A glutamine on a helix of the target, a virulence factor domain-containing protein from Chloroflexota, stands out at this site: the starting nanobody's CDR2 loop both packs against it and hydrogen-bonds to it. All structures and binding outcomes here are predictions, not experimental findings.

Target: MTAKYQIIYWRDIPAQVKMKIGRKRSSRPLSARFMAAVDAAAMQAGLTDSDGYMAEWRMGDCQEIPGEPEAFAEALVAQLEADYPGDRLRQMVKQGGWEA

Starting nanobody: QVQLVESGGGLVQAGGSLRLSCVVSGSISRTNIMGWYRQAPGKQRELVAAIFSLGATAYVDSVKGRFTISKDNAKKTVYLQMNSLKPEDTADYFCNLAEISPTREEVWGQGTQVTVSS

Numbering is sequential along each chain, not an antibody scheme. The glutamine is target Q79, and edited residues always belong to the binder.

## Variant 1: S53->T + L54->G + S101->T

In CDR2, S53 and L54 hydrogen-bond to target Q79, while S101 in CDR3 makes a backbone hydrogen bond to target Y9. Computed binding goes down sharply from the starting baseline. No reliable pose emerges, possibly because glycine removes leucine's packing on Q79 and loosens the loop.

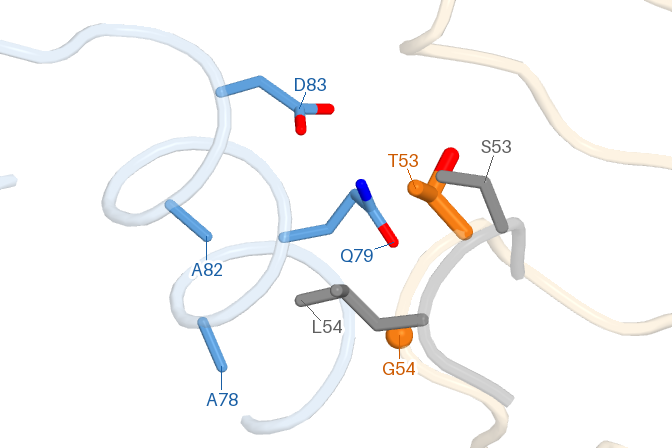
L54->G and S53->T overlaid on the baseline pose near target Q79 and A82, with old side chains gray, new ones orange and target residues blue. Throughout, dashed lines are the polar contacts of just the one model drawn; the text follows the consensus of the predictions, so the two can differ.

## Variant 2: R30->E + L54->G + S101->V

R30 in CDR1 lies near the like-charged target R88, L54 rests on target Q79, and S101 bonds to target Y9. The variant heavily underperforms in silico, with no dependable pose. Any benefit from reversing the charge is apparently outweighed.

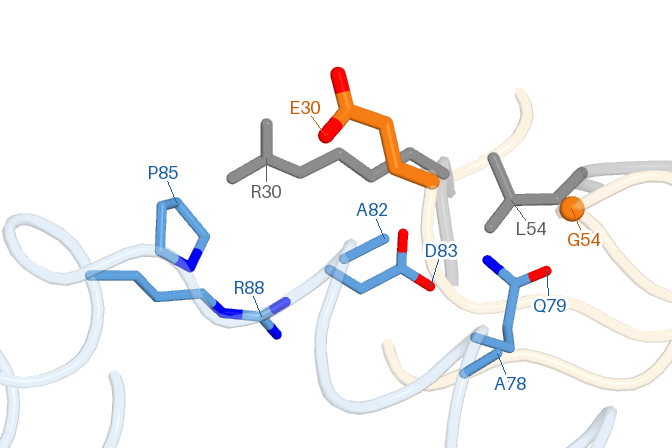
L54->G and R30->E overlaid on the baseline pose near target Q79 and R88.

## Variant 3: F52->P + S53->Y + S101->F

F52 in CDR2 lies against target F72, A75, L76 and Q79, and the serines bond to target Q79 and Y9. This design is predicted to bind far worse. Its placement is uncertain, and either the lost ring or the added bulk could be responsible.

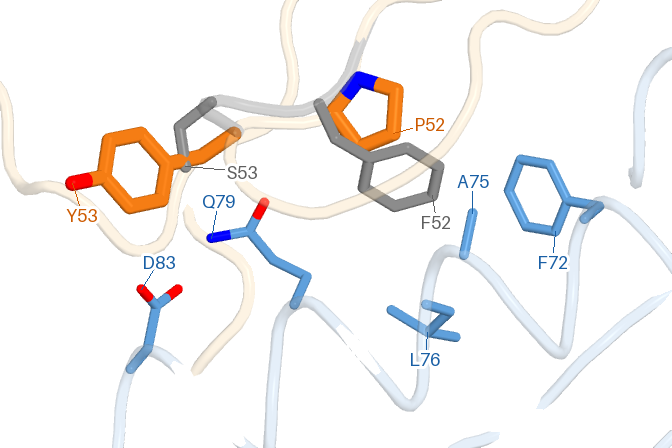
F52->P and S53->Y overlaid on the baseline pose near target F72, L76 and Q79.

## Variant 4: F52->I

Only the ring covering the target helix from F72 to Q79 changes. The result is far inferior by the score and has no convincing pose. Hydrophobicity alone seems insufficient, as branched isoleucine probably cannot cover the patch as a flat ring does.

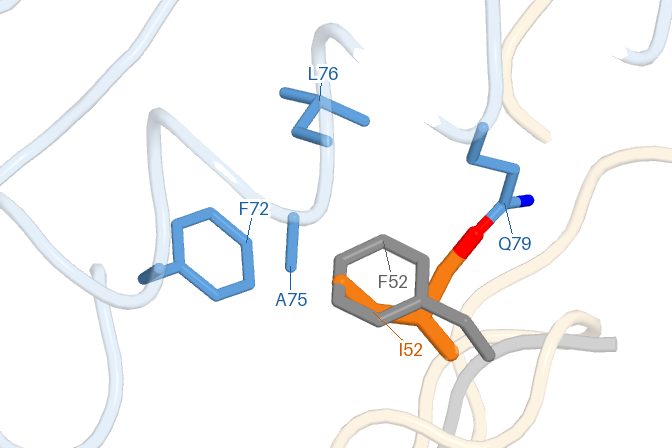
F52->I beside target F72, A75, L76 and Q79.

## Variant 5: Y59->F + S101->N + R104->A

Y59 in CDR2 pairs backbones with target G67, while S101 and R104 in CDR3 hydrogen-bond to target Y9 and Q63. Computed binding goes down steeply. Alanine cannot replace arginine's side-chain interactions, but without a trustworthy pose the cause stays open.

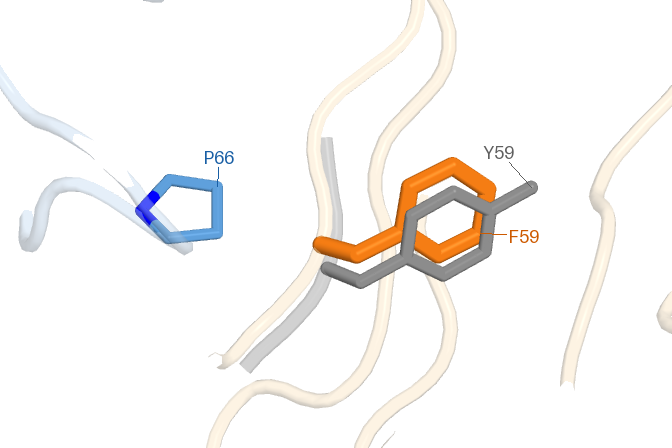
Y59->F beside target P66.

## Variant 6: L54->A + A56->I + S101->Y

L54 leans on target Q79, nearby A56 grazes target A75, and S101 bonds to target Y9. The variant is predicted to bind much worse and cannot be placed reliably. Lost packing and new crowding are both plausible.

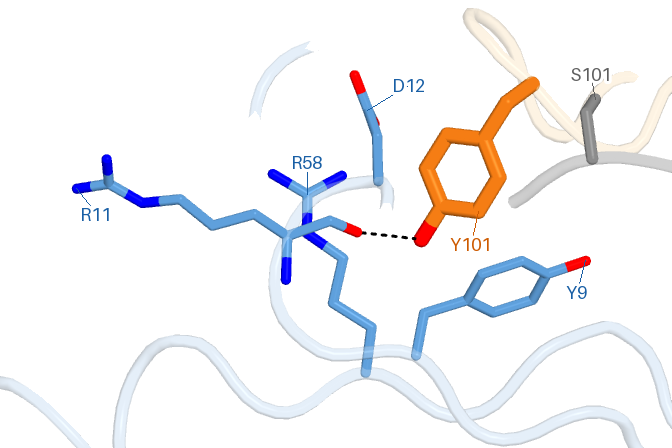
S101->Y near target Y9, R11, D12 and R58.

## Variant 7: S53->D

S53 hydrogen-bonds to target Q79 through both backbone and side chain. The variant outperforms in silico and becomes the baseline. Aspartate keeps only the backbone bond, while binder I100 gains packing on target L80 and binder I33 leaves target F72. A small shift in seating may help, though the contacts do not clearly explain the gain.

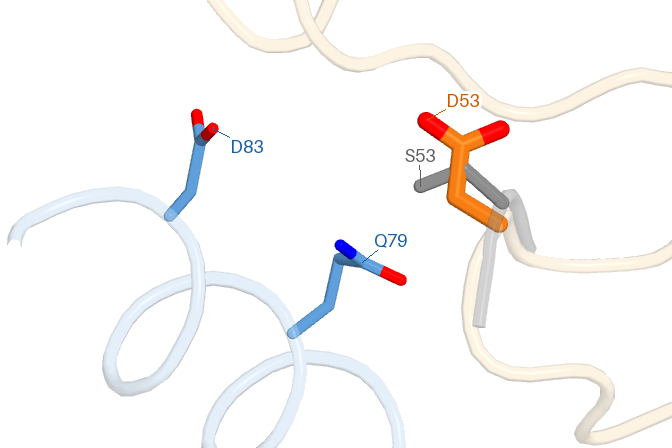
S53->D beside target Q79 and D83.

## Variant 8: T31->G + F52->I + L54->A

T31 in CDR1 touches target Q79 and hydrogen-bonds to target D83, and F52 and L54 cover the same helix. By the score this is far inferior, with no settled pose. F52->I, already damaging alone, may be explanation enough.

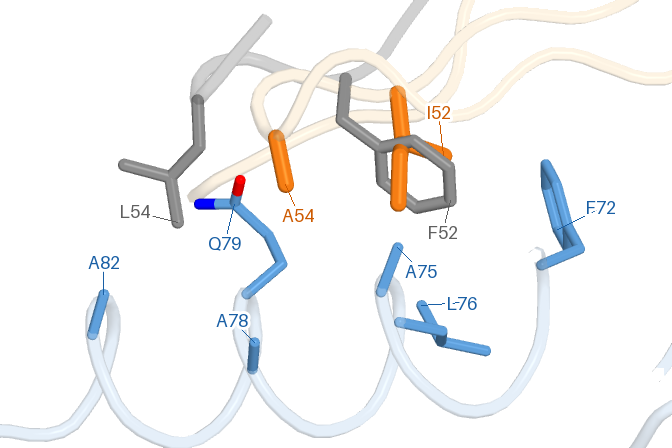
F52->I and L54->A near target F72, L76, Q79 and A82.

## Variant 9: Y59->M + I100->Y + P102->W

Y59 bonds to target G67. In CDR3, I100 touches target L80 and P102 nestles against target Y9, D12 and R58. Computed binding goes far down, and the pose is unresolved. The large aromatics may not fit where CDR3 sits.

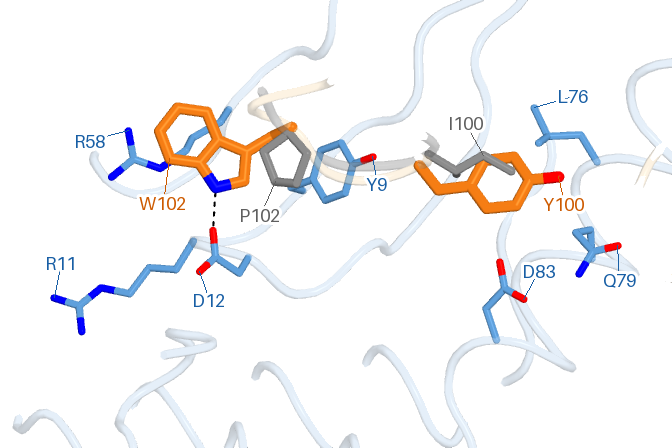
I100->Y and P102->W near target Y9, D12, R58 and L76.

## Variant 10: A58->I + I100->Y + P102->M

Binder A58 in CDR2 sits against target P66 and F72, with I100 on target L80 and P102 by target Y9. The design underperforms by a wide margin in silico. No clear pose forms, perhaps through crowding or loss of proline's rigidity.

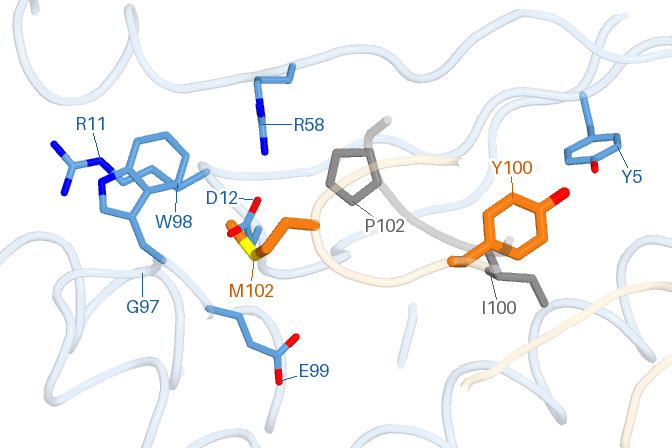
I100->Y and P102->M overlaid on the baseline pose near target D12, R58 and W98.

## Variant 11: R30->N

In this baseline, R30 only brushes target E99. The variant is predicted to bind far worse and lacks a credible pose. So slight a contact does not explain the loss.

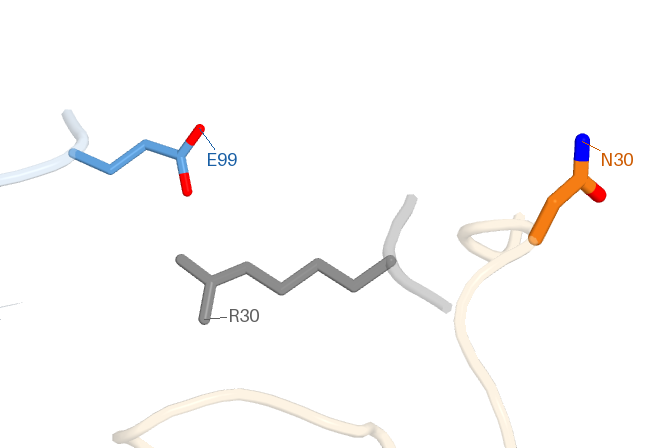
R30->N overlaid on the baseline pose near target E99.

## Variant 12: T31->P + A98->L + R104->S

T31 bonds to target D83, A98 in CDR3 has no steady partner, and R104 engages target Q63. Computed binding goes up, and all three edits carry forward.

P31 packs against target L80, D83 and Y84, L98 reaches Q63, and S104 meets target D61. Binder R30 gains contacts with target D83 and R88, while binder V60, I100 and S101 lose their holds on target P66, L80 and Y9. Leucine plausibly takes over arginine's packing role, but no edit can be credited alone.

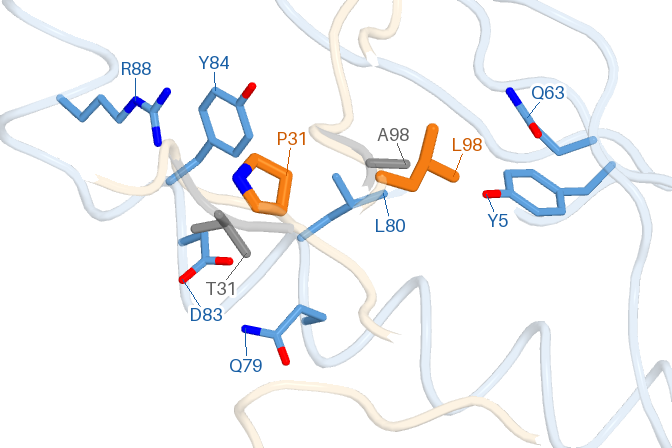
T31->P and A98->L near target Q63, L80, D83 and Y84.

## Variant 13: D53->Q

D53 makes a backbone hydrogen bond to target Q79. The variant is inferior by the score. That bond survives and binder S101 regains target Y9, but binder R30 loses target D83 and R88, and P31 loses target L80. The longer, neutral side chain may unsettle neighbouring CDR1.

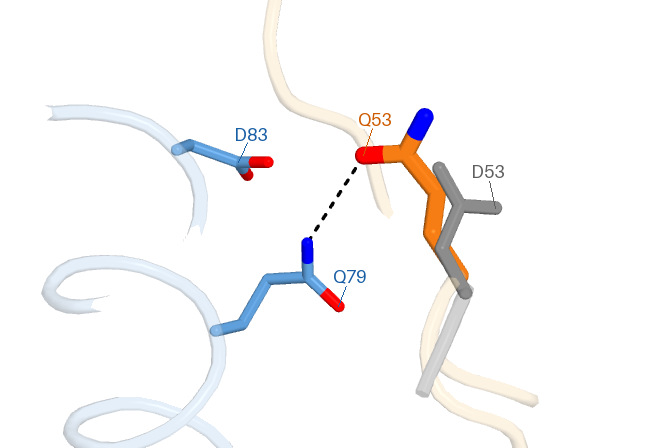
D53->Q beside target Q79 and D83.

## Variant 14: L98->I

L98 rests against target Q63. With its isomer in place, computed binding goes down sharply. Isoleucine hardly reaches Q63, suggesting that branching next to the backbone puts the bulk in the wrong place.

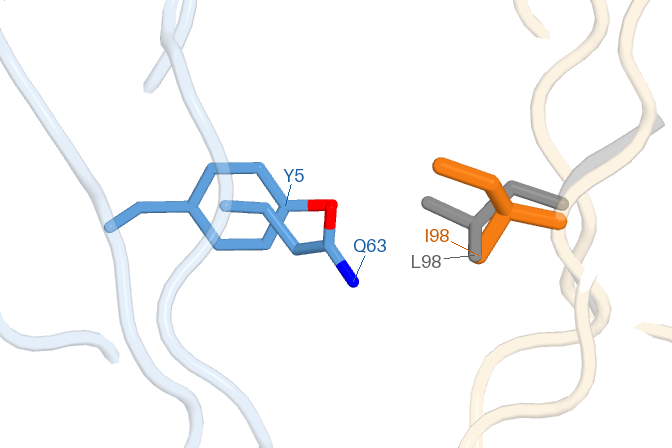
L98->I beside target Y5 and Q63.

## Variant 15: Y59->W + L98->V + S104->G

The old residues contact target G67, Q63 and D61, respectively. This variant strongly underperforms in silico. Those contacts all fade, as does binder P31's with target L80, although binder I33 and S101 regain target F72 and Y9. Valine probably shares isoleucine's poor reach, but the other edits may contribute.

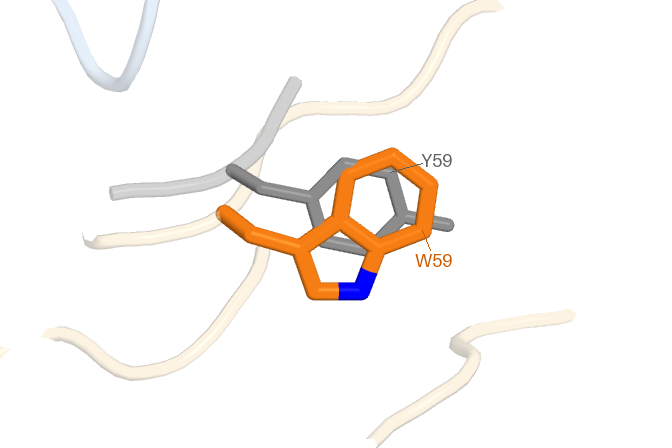
Y59->W, with no target residue close enough to draw.

## Variant 16: S101->T + P102->F + S104->D

S101 now skims target Y9, P102 sits against target Y9, D12 and R58, and S104 touches target D61. The design is predicted to bind much worse, with no reliable placement. Losing proline may reshape the loop, and aspartate may repel target D61.

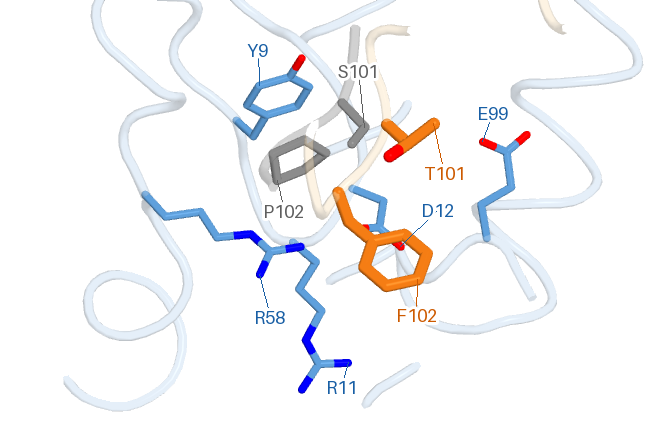
P102->F and S101->T overlaid on the baseline pose near target Y9, D12 and R58.

## Variant 17: P31->S + Y59->V + T103->S

P31 lies on target L80, D83 and Y84, Y59 bonds to target G67, and T103 in CDR3 grazes target D61. The result is superior by the score and becomes the baseline.

S31 hydrogen-bonds to target Q79 and D83, and V59 keeps the backbone pairing, which evidently needs no aromatic ring. Binder L47, V60 and S101 pick up target E64, P66 and Y9, while binder R30 releases target D83 and R88. A small hydroxyl likely suits this polar end of the helix, though its effect is not isolated.

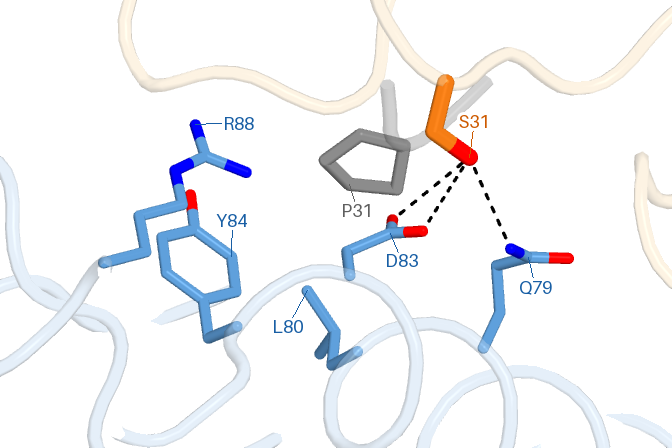
P31->S near target Q79, L80, D83 and Y84.

## Variant 18: F52->Y + P102->Q + S104->R

F52 covers the helix around target L76, P102 adjoins target Y9, and S104 touches target D61. Computed binding goes down heavily, leaving no dependable pose. Burying a hydroxyl in a mostly nonpolar patch could be costly, as could losing proline.

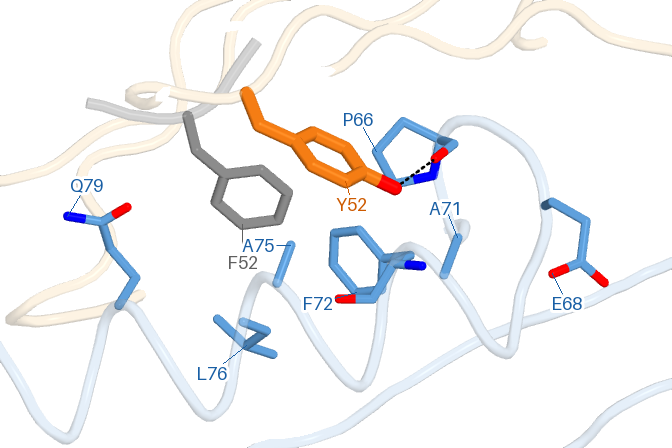
F52->Y near target F72, A75, L76 and Q79.

## The resulting design

Variant 17 is the best overall and is predicted to bind far better than the start, with a confidently modelled interface. It carries T31->S + S53->D + Y59->V + A98->L + T103->S + R104->S.

Final nanobody: QVQLVESGGGLVQAGGSLRLSCVVSGSISRSNIMGWYRQAPGKQRELVAAIFDLGATAVVDSVKGRFTISKDNAKKTVYLQMNSLKPEDTADYFCNLLEISPSSEEVWGQGTQVTVSS

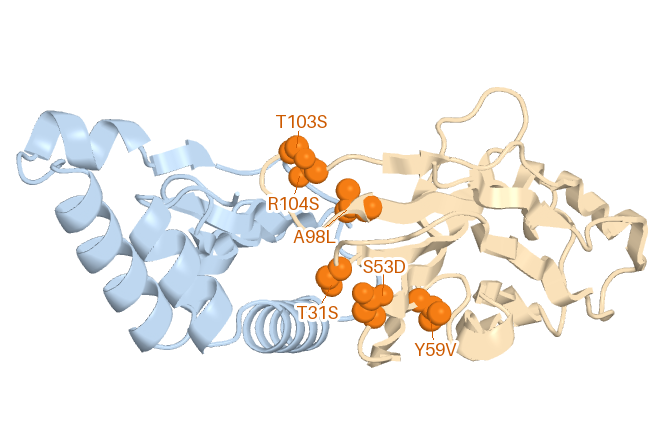
The final complex, with the target pale blue, the binder pale orange and side chains that differ from the start as orange spheres.

Along the target helix, the predictions favor phenylalanine at binder position 52, aspartate over serine or glutamine at 53, and L54 against target Q79. A small hydrogen-bonding residue at 31 suits target Q79 and D83. Binder L47, A58 and V60 supply nonpolar packing on target P66, while position 59 holds target G67 through its backbone. In CDR3, they favor leucine at 98 against target Q63, and the compact S101, P102 and S104 around target Y9 and D61.

The clearest things to avoid are isoleucine at 52 or 98 and, for unexplained reasons, asparagine at 30. Shrinking L54 or enlarging positions 100 to 102 also accompanies much worse predicted binding, although those edits appear only in combinations.